The target was a thioredoxin family protein from Actinomycetota.

Target sequence: MEITLQYFDGCPNWTTVERQLTELISGRPDLTLRRELVATAEQAERIGFRGSPSILVDGIDPFAYPNAPVGLACRIYATPAGPAGAPTKAQLREVLGDV

Starting binder: MNAFEKYGIKAWATEYKKGGYMVHVEYPYPNPSPGDDNYPSESNQFTLYVWVPLPDKKKLSKKERRELIAKAIEQQRPRIDMVIEYREKQEQQQ

Folding the sequences together gives this model.
Amino acid sequence: MEITLQYFDGCPNWTTVERQLTELISGRPDLTLRRELVATAEQAERIGFRGSPSILVDGIDPFAYPNAPVGLACRIYATPAGPAGAPTKAQLREVLGDV
Amino acid sequence: MNAFEKYGIKAWATEYKKGGYMVHVEYPYPNPSPGDDNYPSESNQFTLYVWVPLPDKKKLSKKERRELIAKAIEQQRPRIDMVIEYREKQEQQQ
Repeated sequence: MEITLQYFDGCPNWTTVERQLTELISGRPDLTLRRELVATAEQAERIGFRGSPSILVDGIDPFAYPNAPVGLACRIYATPAGPAGAPTKAQLREVLGDV
Repeated sequence: MNAFEKYGIKAWATEYKKGGYMVHVEYPYPNPSPGDDNYPSESNQFTLYVWVPLPDKKKLSKKERRELIAKAIEQQRPRIDMVIEYREKQEQQQ
């Protein structure tokens, strides 16, 4: 199962997600993490980048919601504690699947 | 009073090292879980960053920057409204 972390350099929230994903996949040889820098507006439009960070599980965004703008911007996640710049670690663990 | 004034939402633009401008939309939003790994700062603010690329190192006038900021806010309004709606719901529950 391939986990893709798509990110935009200007938004700091991706570094927290990168650290948490690295921790969560530790000891899971079935999981791999790939990083994808989104560097241009043309690239963002081409891939439908809905803000940094985006997390794909085998190419599918498990956090997708309608009307998220495409572009080089920070992404907002709905969490139990309110809007945040990243999913919680528990939310990440859930989408990675244990079974 | 509009939501930006009510919640102290501020916006400005700075030159970005990779070209164009970075628009900052700062929302004074207390960290609901200080020390939580999903809130990388204990600051009293939540900031959206929006990169607006421009060709070359063109510097914008003060008027042009205000127009760029307004356009970036309009483009990102669904994200901004998500935060505003959360605050409005909390006030109604208090």

All structures and outcomes here were computed, and none has been tested experimentally.

## Design 1: Y39V, Y49V

Making Y39V in a binder loop and Y49V in strand 3 left predicted affinity about the same. Tyr39 had rested against target Ala81 and Ala84, whereas valine only grazed Thr88. Val49 lost target Pro12 but kept both the packing and the backbone hydrogen bond with Cys74, a bond that needs no aromatic ring. The starting binder was kept.

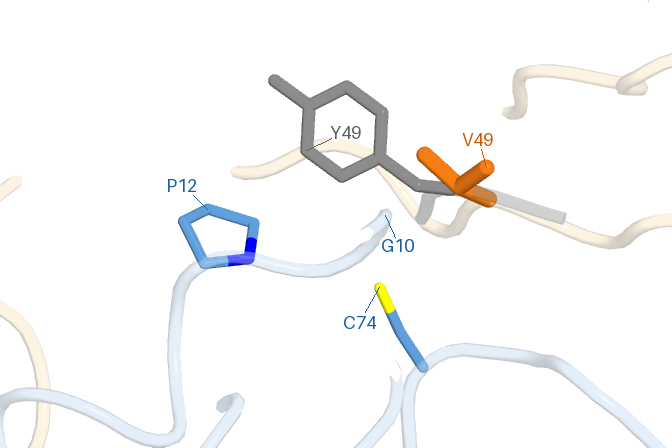
Y49V, with the old side chain in gray, the new one in orange, and target Gly10, Pro12 and Cys74 in blue. These views use one predicted model apiece and draw its polar contacts as dashes; some don't hold up in repeat predictions, and the text doesn't count them.

## Design 2: Y16F, P53R

With Y16F in strand 1 and P53R in a loop, the binder was predicted to bind about as well as before. Phe16 settled against target Gly10, while Arg53 hydrogen bonded to the backbone of target Ala39 and lay against Leu72. These closer contacts brought no clear benefit, and neither replacement was retained.

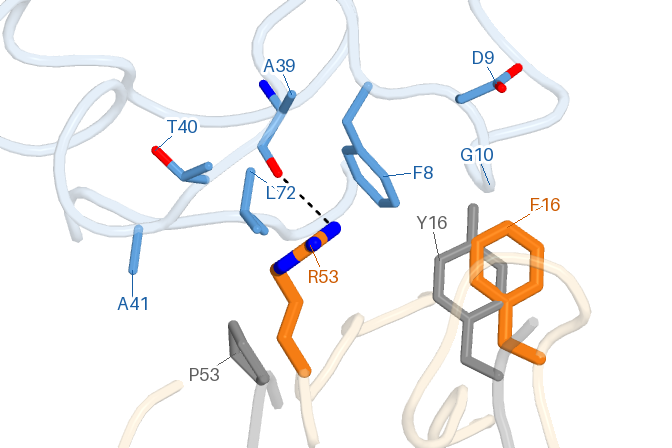
P53R and Y16F near target Phe8, Asp9, Gly10, Ala39 and Leu72.

## Design 3: M82Q

M82Q, in helix 2, was not expected to alter affinity appreciably and was set aside. Methionine had touched target Ile76 and Ala78. Glutamine met Tyr65 and Ile76 and hydrogen bonded to the latter's backbone, perhaps offsetting the loss of a hydrophobic side chain.

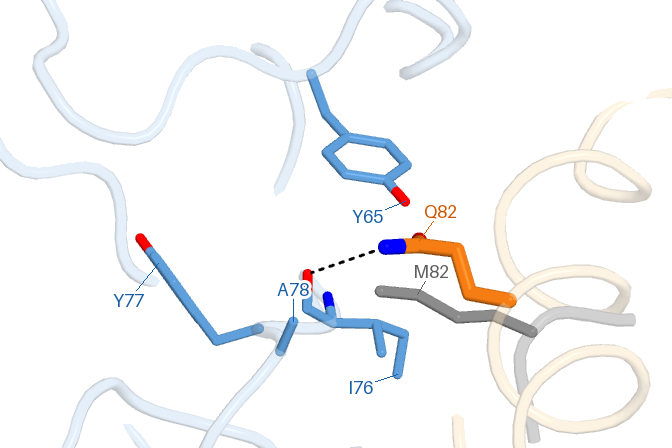
M82Q among target Tyr65, Ile76, Tyr77 and Ala78.

## Design 4: Y29R, D37L

The loop replacements Y29R and D37L gave a comparable predicted binder and were not kept. Arg29 gave up tyrosine's faint contact with target Ala81 through Pro83, and Leu37 could not form aspartate's salt bridge to target Arg19. Both interactions seemed dispensable.

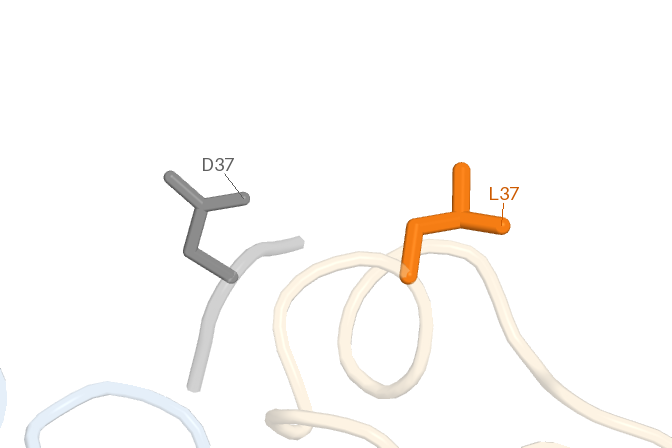
D37L, with the old binder overlaid on the new pose and no target residue near enough to draw.

## Design 5: K18L

Predicted affinity hardly moved with the loop replacement K18L, so lysine stayed. The salt bridge to target Asp9 vanished, and leucine found no lasting partner. Salt bridges often contribute little when water competes for the charges, which may have applied here.

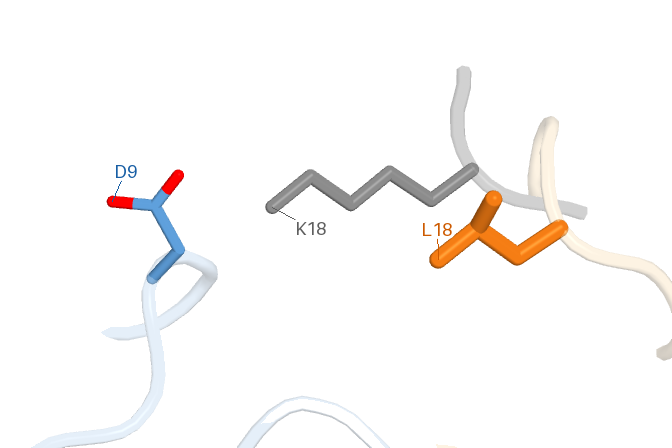
K18L beside target Asp9.

## Design 6: Y39A, Q76M

Pairing Y39A in the loop with Q76M in helix 2 made no real difference to expected affinity. Ala39 no longer reached target Ala81 or Ala84, again suggesting that the ring was optional. Met76 only skimmed target Ala73 and Cys74, while binder Arg79 picked up target Arg75. Neither replacement went forward.

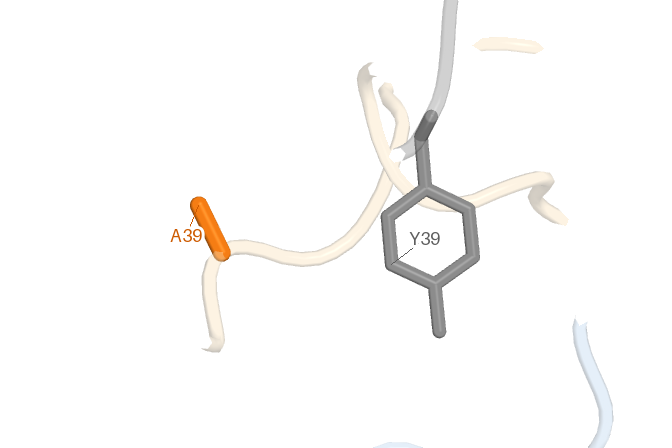
Y39A, with the previous binder superimposed on the new pose and no target residue within drawing range.

## Design 7: Y16Q

Y16Q, in strand 1, was predicted to bind much like the starting binder, which remained the best design so far. Tyrosine had only brushed target Asp9 and Gly10, so probably little was lost when glutamine failed to engage them.

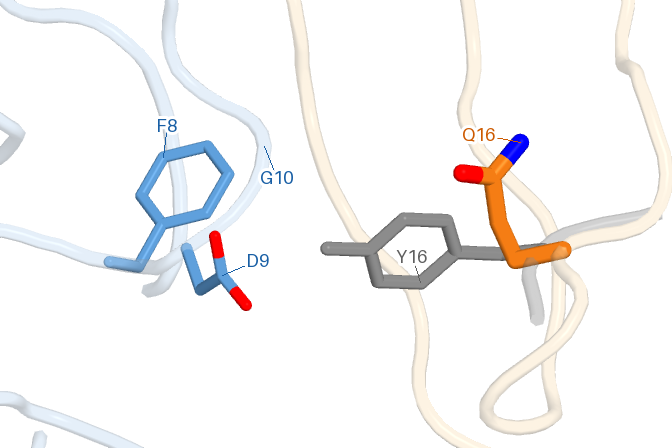
Y16Q near target Phe8, Asp9 and Gly10.

## Design 8: Q75K

Q75K, in helix 2, was expected to enhance affinity and gave the best design so far. Glutamine had scarcely reached target Pro69 and Val70. Lysine packed against Pro69, hydrogen bonded to the Val70 backbone and formed a salt bridge with target Glu45. Its long hydrocarbon stem and charged tip plausibly suited a patch combining proline, a carbonyl and an acid.

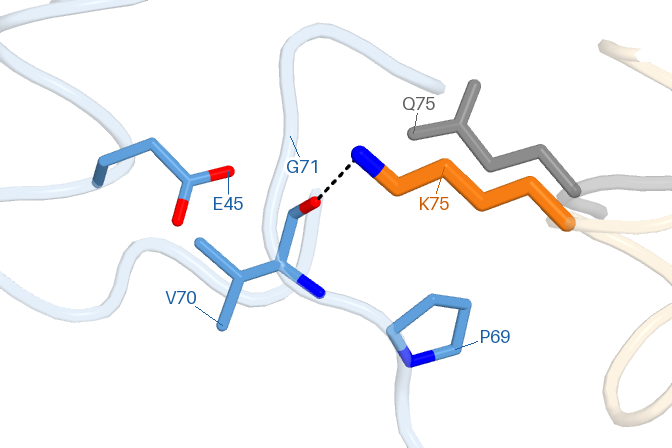
Q75K with target Glu45, Pro69, Val70 and Gly71.

## Design 9: K18Q, V50L

Adding K18Q in the loop and V50L in strand 3 produced a poorer predicted binder, and both were dropped. Gln18 lost the salt bridge to target Asp9. Leu50 still touched target Ala73, but binder Arg79 and Met82 lost their packing on target Ile76 and Ala78, respectively. Since K18L had been tolerated, the extra bulk at position 50 was the likelier cause, though it was not tested alone.

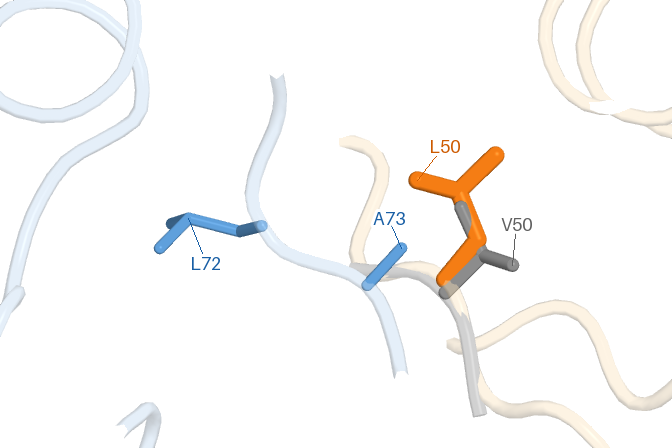
V50L next to target Leu72 and Ala73.

## Design 10: M22Y, S33K

M22Y in strand 2, together with S33K in a loop, was expected to reduce affinity and was not retained. Methionine had spanned target Phe8 and Gly10, while tyrosine held only Phe8. Binder Lys18, Tyr49 and Val50 also lost interactions with target Asp9, Pro12 and Ala73, respectively. Position 33 had no stable contact in either form, which pointed tentatively to a poor fit of the rigid ring.

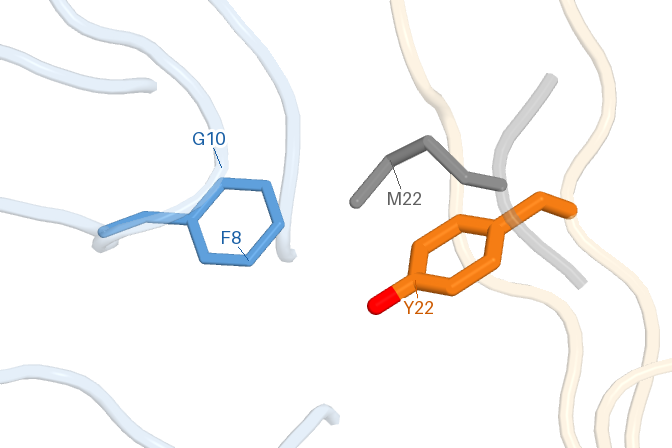
M22Y beside target Phe8 and Gly10.

## Design 11: Y29I, F46Q

With Y29I in the loop and F46Q in strand 3, the design was predicted to bind better, and both joined Q75K in the best design so far. Ile29 packed against target Pro83, whose backbone Tyr29 had hydrogen bonded in the Q75K design. Gln46 gave up phenylalanine's packing on target Ile76 and Gly85, while binder Tyr27 gained contact with Ile76. These exchanges did not clearly explain the gain or single out either replacement.

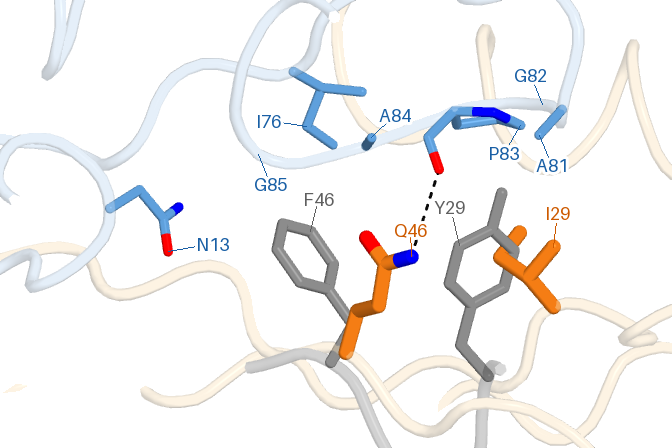
F46Q and Y29I near target Asn13, Ile76 and Ala81 through Gly85.

## Design 12: P78Q, R79E

The helix 2 replacements P78Q and R79E made a far poorer predicted binder and were discarded. Pro78 had sat against target Asn67 and Pro69. Arg79 had hydrogen bonded to the backbones of target Arg50, Pro69 and Cys74 while lying along Pro69, Arg75 and Ile76. Afterwards the pair retained only Glu79's contact with Pro69, and the binder shifted. Glutamate cannot donate hydrogen bonds to carbonyls, a likely reason, although losing proline may also have mattered.

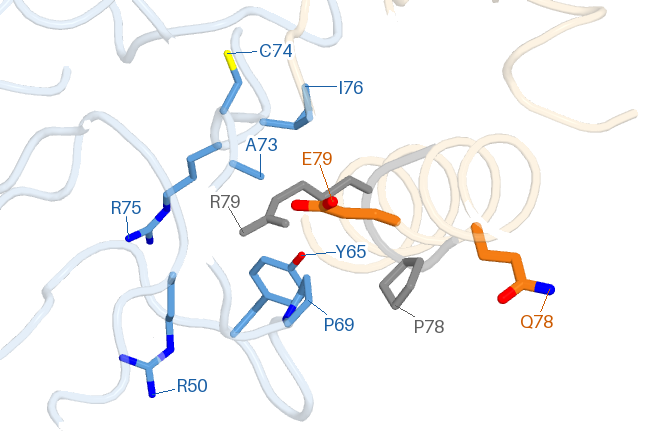
R79E and P78Q with target Arg50, Pro69, Cys74, Arg75 and Ile76.

## Design 13: M22T, Q76I

Combining M22T in strand 2 with Q76I in helix 2 was expected to reduce affinity sharply, so neither stayed. The short threonine lost target Gly10, and Ile76 merely grazed target Ala73. Binder Lys18 let go of target Asp9, as did Lys75 of target Pro69 and Val70. Either replacement could have been responsible, threonine through lost reach or branched isoleucine by disturbing its helix.

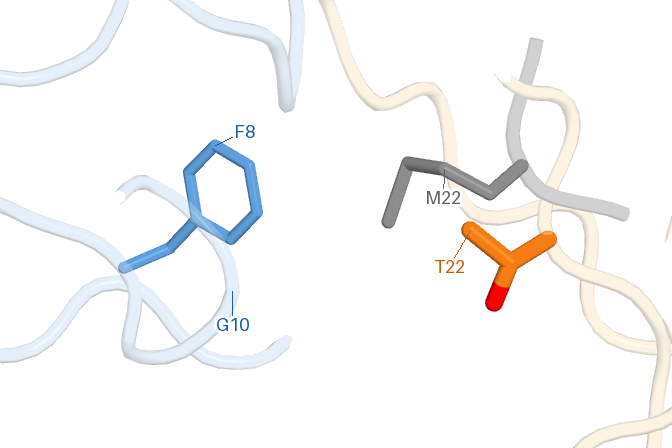
M22T near target Phe8 and Gly10.

## Design 14: T47E, L48G

A design carrying T47E and L48G, both in strand 3, was predicted to bind much worse and went no further. Position 47 still brushed target Cys74, but glycine removed leucine's packing there. Binder Met22, Tyr49 and Lys75 lost target Gly10, Pro12 and Pro69, respectively. Glycine may have left a cavity and loosened the strand, though a cost from Glu47 could not be excluded.

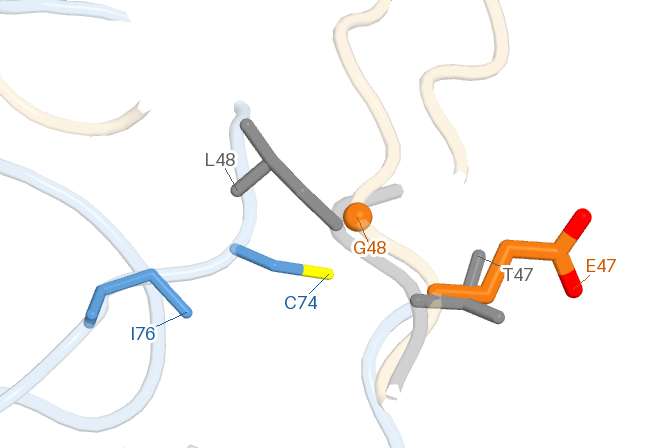
L48G and T47E beside target Cys74 and Ile76.

## Design 15: L48Y

L48Y alone gave a much poorer predicted binder, so leucine remained. Tyrosine still touched target Cys74, yet the same contacts with target Gly10, Pro12 and Pro69 disappeared. Taken with the glycine variant, this suggested a site that needed a hydrophobic side chain of about leucine's size.

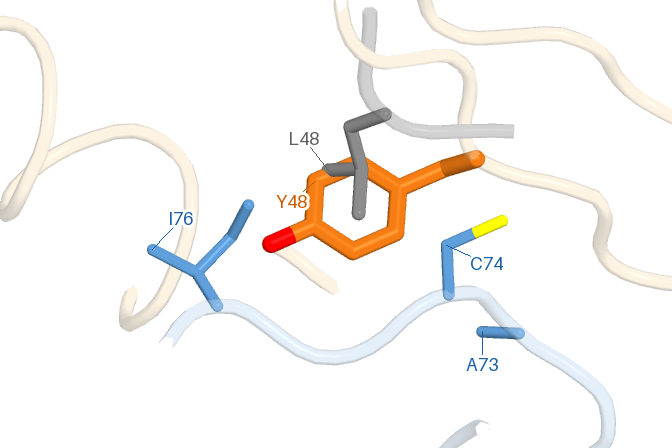
L48Y with target Ala73, Cys74 and Ile76.

## Design 16: S41F, W51Q

S41F in a loop and W51Q in strand 3 were together expected to enhance affinity greatly, and both were kept. Serine had made no lasting contact, whereas Phe41 nestled against target Asn13, Thr16, Ala84, Gly85 and Ala86. Gln51 lost tryptophan's contact with target Phe8 but preserved the packing and backbone hydrogen bond with Leu72. Binder Asp36 gained a salt bridge to target Arg19 and a backbone hydrogen bond to Lys89, though it also approached the like-charged Glu23. Surface newly covered by phenylalanine was a plausible explanation, but the replacements were not tested separately.

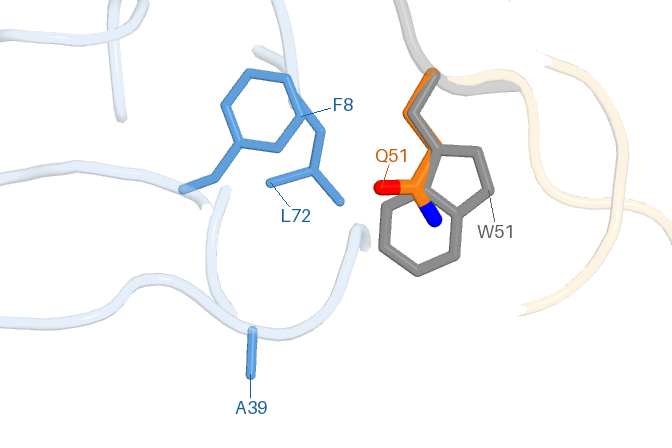
W51Q near target Phe8, Ala39 and Leu72.

## The overall best design

Design 16 ranked highest. It carried Y29I, S41F, F46Q, W51Q and Q75K, and was a far better predicted binder than the start.

Final sequence: MNAFEKYGIKAWATEYKKGGYMVHVEYPIPNPSPGDDNYPFESNQQTLYVQVPLPDKKKLSKKERRELIAKAIEKQRPRIDMVIEYREKQEQQQ

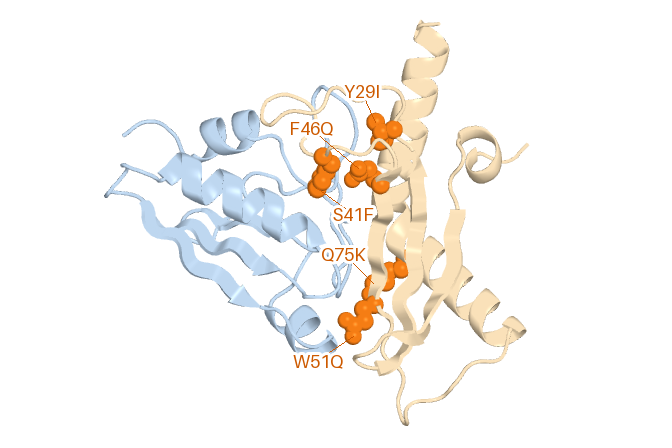
The final complex, with the target in pale blue, the binder in pale orange and side chains that differ from the start as orange spheres.

## What this target wants

The predictions favored a binder strand whose positions 49 and 51 paired with the backbone of target Cys74 and Leu72. Neither seemed to require an aromatic side chain. Their neighbors looked more selective, with leucine preferred at 48 and probably valine at 50.

On binder helix 2, the predictions favored long, positively charged hydrogen bond donors, Lys75 and Arg79, together with Pro78, facing the target loop around Pro69. Flexible Met22 near target Gly10 was also preferred, although it was only changed alongside other residues. Against the target stretch from Pro83 to Ala86, the best design placed hydrophobic Ile29 and Phe41, which arrived with Gln46 and Gln51, respectively.

The predictions argued against glycine or tyrosine at binder position 48, an acid at 79 combined with loss of Pro78, and probably tyrosine or threonine at 22. Binder positions 16, 37, 39 and 82 tolerated the replacements tried, as did 18 for leucine, and the salt bridges to target Asp9 and Arg19 contributed little to the starting binder's predicted affinity.